# Nanobody variants against a bacterial family 2 glycosyltransferase

The surface covered by this nanobody lay mostly along one helix of its target, a bacterial glycosyltransferase family 2 protein, and extended to the following loop and a second helix. All structures and binding effects described here were computed, not measured.

Target sequence: MVSIIIPIFNSENFLDDCLKSISNQTFKDIEVICINDGSTDRSSEIVKKYSVLDSRFELIEQTNGGVSSARNRALEAVKGEYICFVDSDDIISENHIATLSLLSKEIFSDMI

Starting nanobody: EVQLVESGGGLVQAGGSLRLSCVASGILVRDHALAWYRQPPGNERDWVATINGDDEAYADSVKGRFTVSRDNAKNTLYLQMNSLEPEDTATYYCWDYATNIWGQGTLVTVSS

Numbering is sequential along each chain, not by an antibody scheme. The main target helix offered charged E45, K48 and K49 to the binder's framework, and hydrophobic V52 and L53 to its CDR loops. Each variant was made from the best design so far, called the reference.

## 1. E56→T + Y97→F

Binder E56 in CDR2 grazed target V52, while Y97 in CDR3 lay against target S23, L53 and D54 and hydrogen-bonded to D54. It would seem that the pair left predicted affinity higher, and this variant became the reference. T56 remained peripheral, and F97 kept only the packing against L53 and D54. These contacts did not explain the gain, and neither edit could be credited alone.

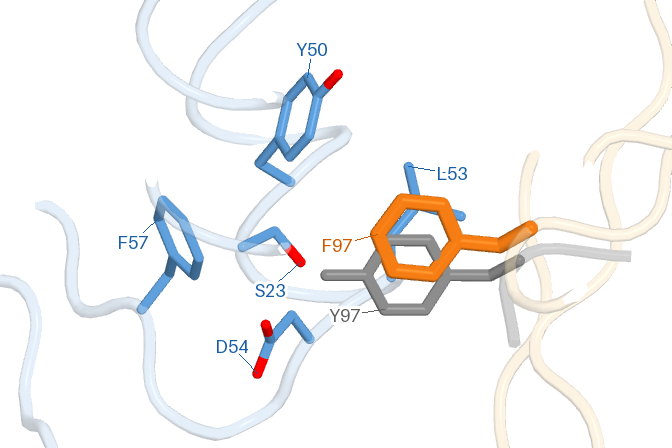
Y97→F is shown with the old side chain gray, the new one orange and target residues, including S23, L53 and D54, blue. Each close-up shows one of several predicted models, with close polar atoms joined by dashes; some don't hold up in repeat predictions, and the text doesn't count them.

## 2. N52→V

Binder N52 in CDR2 rested on target V52 and hydrogen-bonded to its backbone. With valine, predicted binding weakened sharply. No reliable bound arrangement emerged, possibly because valine's side chain cannot supply that bond.

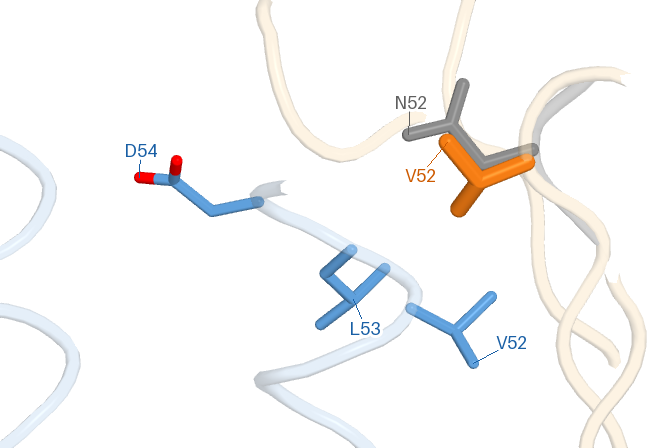
N52→V is overlaid on the reference pose beside target V52, L53 and D54.

## 3. T50→K

Binder T50 in CDR2 sat against target V52 and L53. The lysine variant fell far below the reference in predicted binding. It could not be placed confidently, and a long, charged side chain probably fitted poorly against this hydrophobic pair.

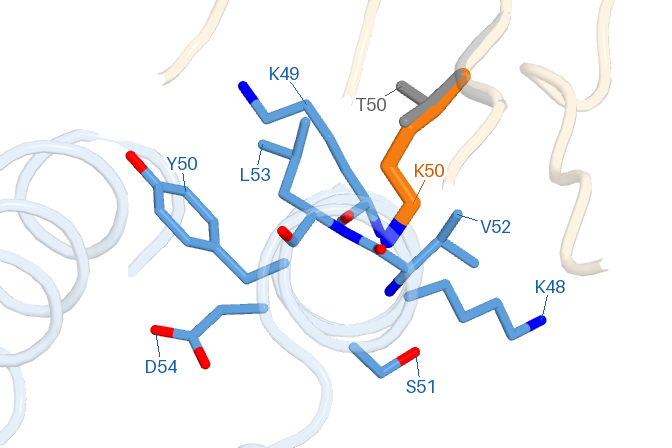
T50→K is overlaid on the reference pose near target K49, V52 and L53.

## 4. A59→K

Binder A59 in CDR2 scarcely reached target E45. In predicted binding, lysine was a step backward from the reference. K59 packed against E45 and formed a salt bridge with it, and binder D46 gained another with target R42. However, K59 also approached the positive R42, and that repulsion may have outweighed the new pairings.

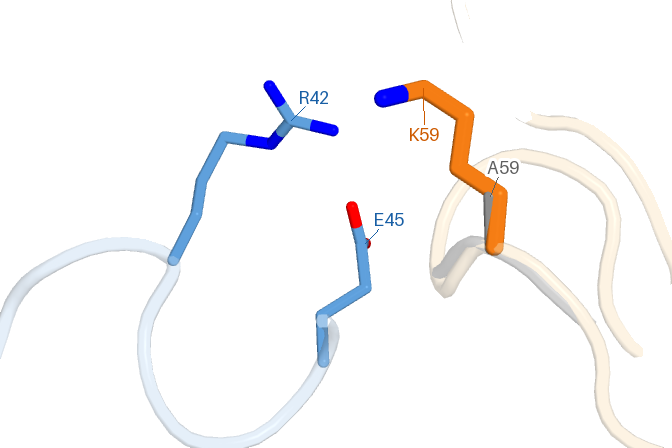
A59→K is shown with target R42 and E45.

## 5. I51→L

Binder I51 in CDR2 made only glancing contact with target V52. Carrying leucine, the binder was predicted to bind far worse than the reference. Its placement was uncertain. So faint a contact did not explain the loss, though isoleucine may have supported the shape of CDR2.

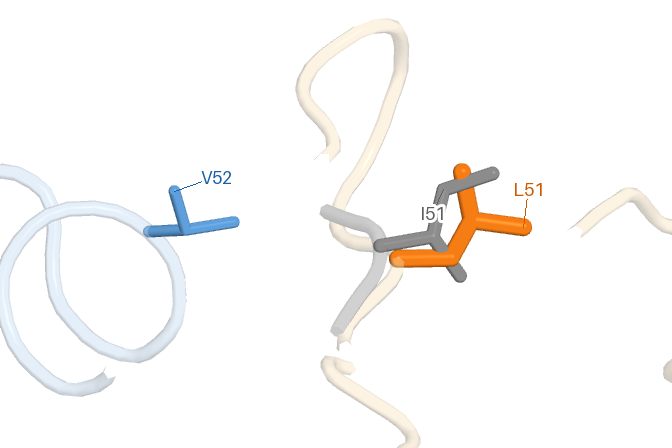
I51→L appears beside target V52.

## 6. T50→M

Methionine replaced the binder threonine that met target V52 and L53. Compared with the reference, it produced much looser predicted binding. No dependable complex emerged. Since methionine is hydrophobic and uncharged, length seemed the likeliest problem shared with lysine.

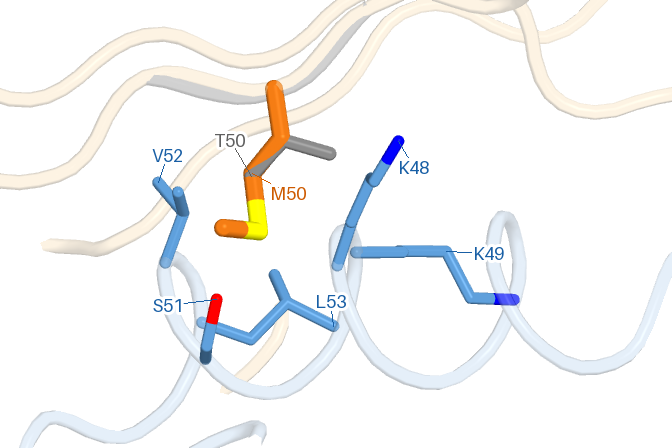
T50→M is superimposed on the reference pose near target K49, V52 and L53.

## 7. N52→Q + F97→T

Binder N52 bonded to the backbone of target V52, and F97 leaned on target L53 and D54. Together, the edits appeared to leave computed affinity far lower. The binding geometry was unresolved. Glutamine may have overreached the backbone, or threonine covered too little surface, but their effects could not be separated.

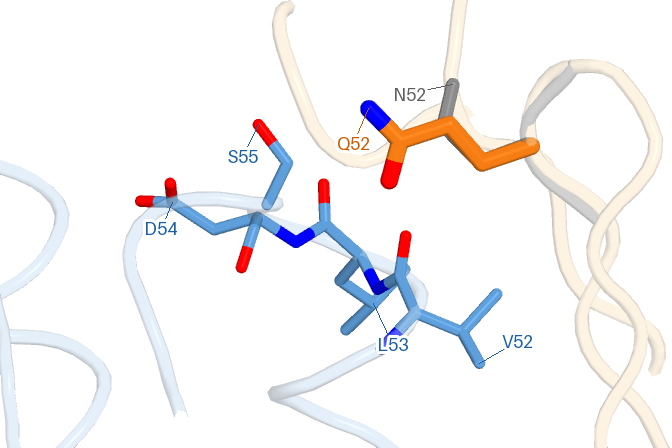
N52→Q is laid onto the reference pose beside target V52, L53 and D54.

## 8. F97→L

The ring of binder F97 covered target L53 and D54. With leucine, modelled binding weakened greatly. The binder found no convincing position, suggesting that hydrophobicity alone could not replace a broad, flat ring.

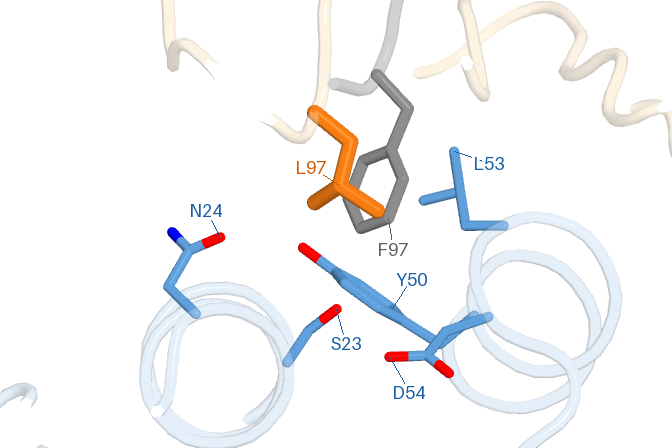
F97→L is shown near target S23, L53 and D54.

## 9. D55→K

Binder D55 in CDR2 lay against target V52. The lysine variant outperformed the reference in predicted binding and replaced it. K55 touched the same valine, so the contacts offered no clear explanation. Lysine's hydrocarbon stem may have suited that neighbour better than a short carboxylate side chain.

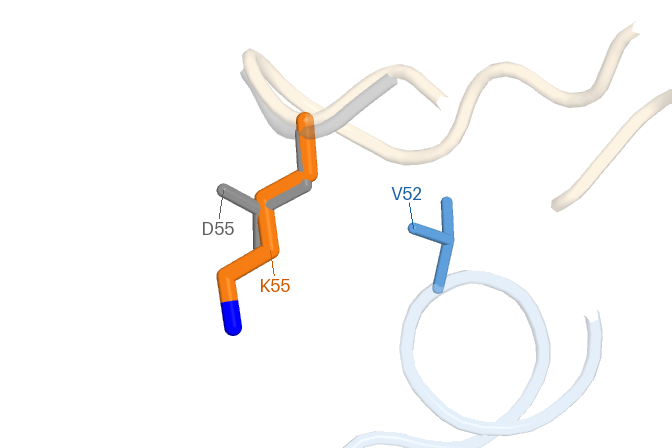
D55→K appears next to target V52.

## 10. N52→S

Serine replaced the binder asparagine that bonded to the backbone of target V52. For predicted binding, this was a long step backward from the reference. No trustworthy pose resulted. Serine can donate a hydrogen bond but was perhaps too short to make this one.

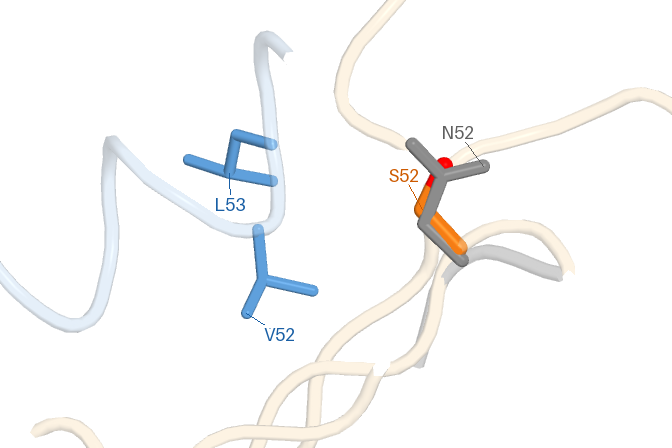
N52→S is shown with target V52 and L53.

## 11. A57→E

The methyl group of binder A57 in CDR2 rested on target V52. Carrying glutamate, the binder was expected to bind far worse than the reference. E57 pressed against target K48 and V52 without forming a salt bridge, so it probably crowded the site or partly buried an unpaired charge.

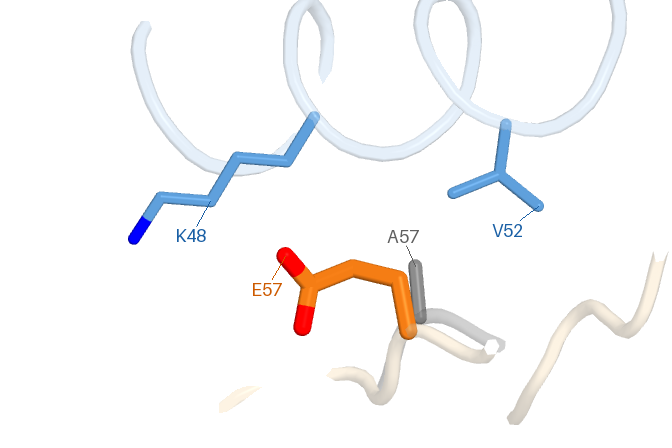
A57→E is drawn with target K48 and V52.

## 12. A59→Y + F97→N

Binder A59 brushed target E45, and in this reference F97 packed only against target L53. The two edits produced much looser computed binding. The complex could not be modelled confidently. Added bulk at binder position 59, loss of the ring at 97, or both could have been responsible.

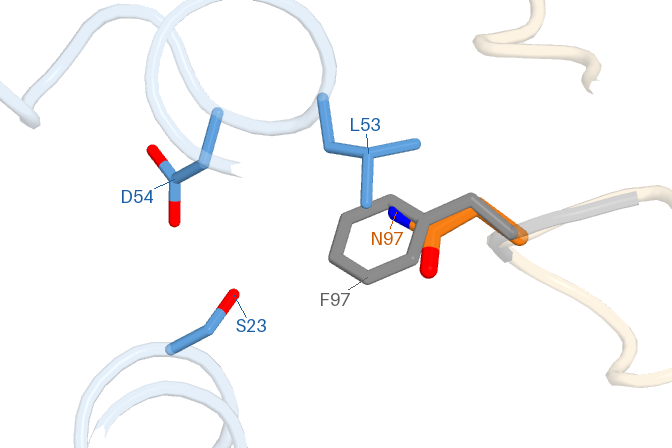
F97→N appears with target S23, L53 and D54.

## 13. F97→S

Serine replaced the binder ring that sat on target L53. The edit seemed to leave predicted affinity lower. S97 hardly reached L53, and binder Y37 lost its hydrogen bond to target K49, suggesting that the ring helped seat the wider interface. Why serine cost less than leucine had against the earlier reference was unclear.

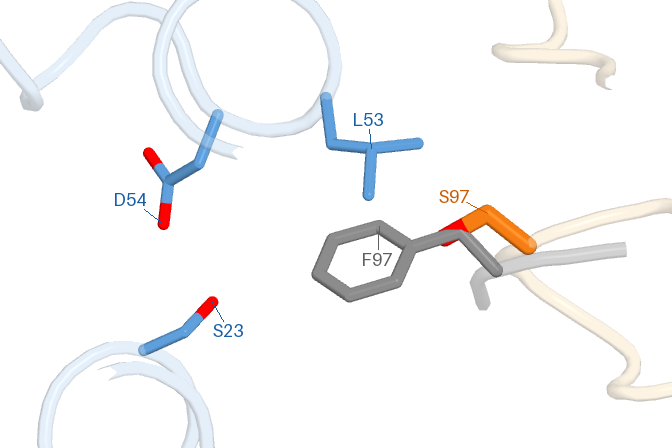
F97→S is shown beside target S23, L53 and D54.

## 14. T50→Q + T56→I

Binder T50 nestled against target V52 and L53, whereas T56 only skimmed V52. With both edits, predicted binding weakened severely. No reliable placement emerged. Another long side chain at binder position 50 was a plausible cause, although neither edit was tested alone.

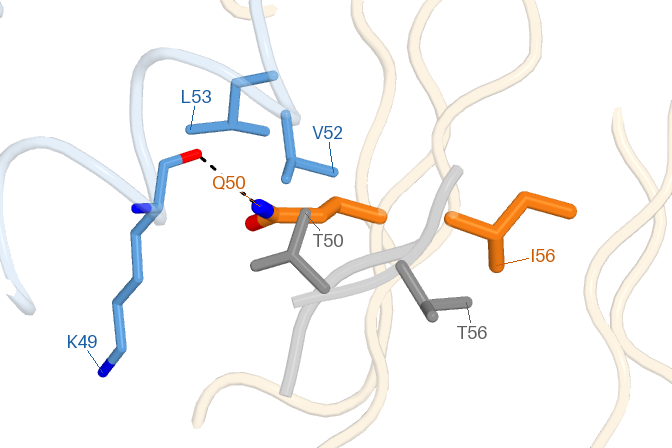
T50→Q + T56→I is drawn with target K49, V52 and L53.

## 15. F97→Y

Binder F97 contacted target L53. With tyrosine, the variant surpassed the reference in predicted binding and took its place. Y97 again packed against target S23, L53 and D54 and hydrogen-bonded to D54, which likely explained the gain. This hinted that E56→T had been the helpful edit in the first variant, although binder position 55 had since changed.

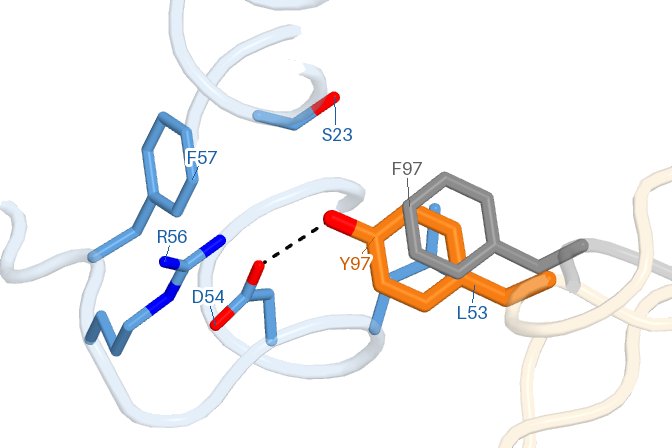
F97→Y is shown near target S23, L53, D54 and R56.

## 16. K55→L + A57→E

Binder K55 and A57 both leaned on target V52. In modelled binding, the pair was a large step backward from the reference. The bound arrangement was uncertain. A57→E had been very costly alone and might have sufficed here, leaving the effect of leucine unknown.

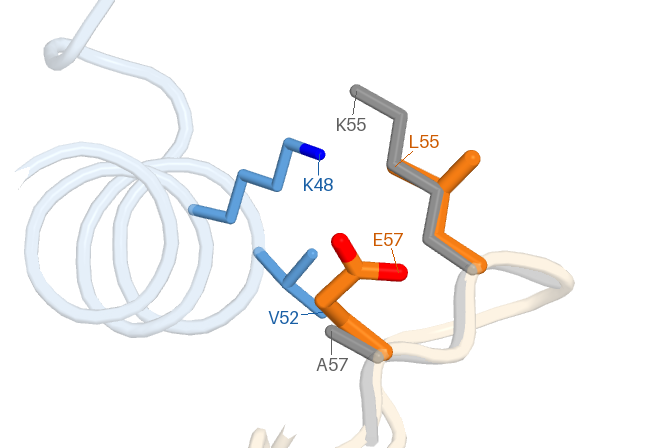
K55→L + A57→E appears beside target K48 and V52.

## The resulting design and what the target favors

Variant 15 was the best overall, with far better predicted binding than the start and a moderately confident interface model. It carried E56→T + D55→K, with the original Y97 restored.

Final nanobody: EVQLVESGGGLVQAGGSLRLSCVASGILVRDHALAWYRQPPGNERDWVATINGDKTAYADSVKGRFTVSRDNAKNTLYLQMNSLEPEDTATYYCWDYATNIWGQGTLVTVSS

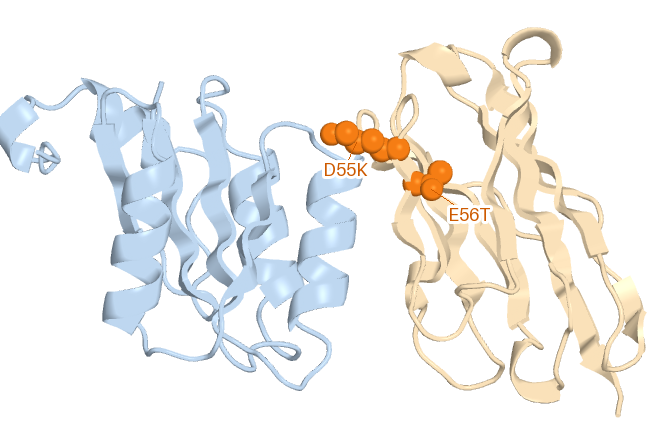
The final complex shows the target in pale blue, the binder in pale orange and side chains differing from the start as orange spheres.

The predictions favored a close fit around target V52 and L53. In the binder, that meant compact threonine at 50, small alanine at 57, and asparagine at 52 to hydrogen-bond with the target backbone. Position 97 favored an aromatic ring, preferably tyrosine, which also bonded to target D54. Lysine was preferred to aspartate at 55, while the evidence for threonine at 56 was indirect.

Binder A33 and W95 also covered target L53, and framework residues Y37, W47 and D60 held the stretch bearing target E45 and K49. None was edited, so their preferences remained untested.

The predictions argued against long side chains at binder position 50, leucine at 51, replacing N52, glutamate at 57 and removing the ring at 97. They also disfavored lysine at 59, where a salt bridge to target E45 came with a like charge nearby.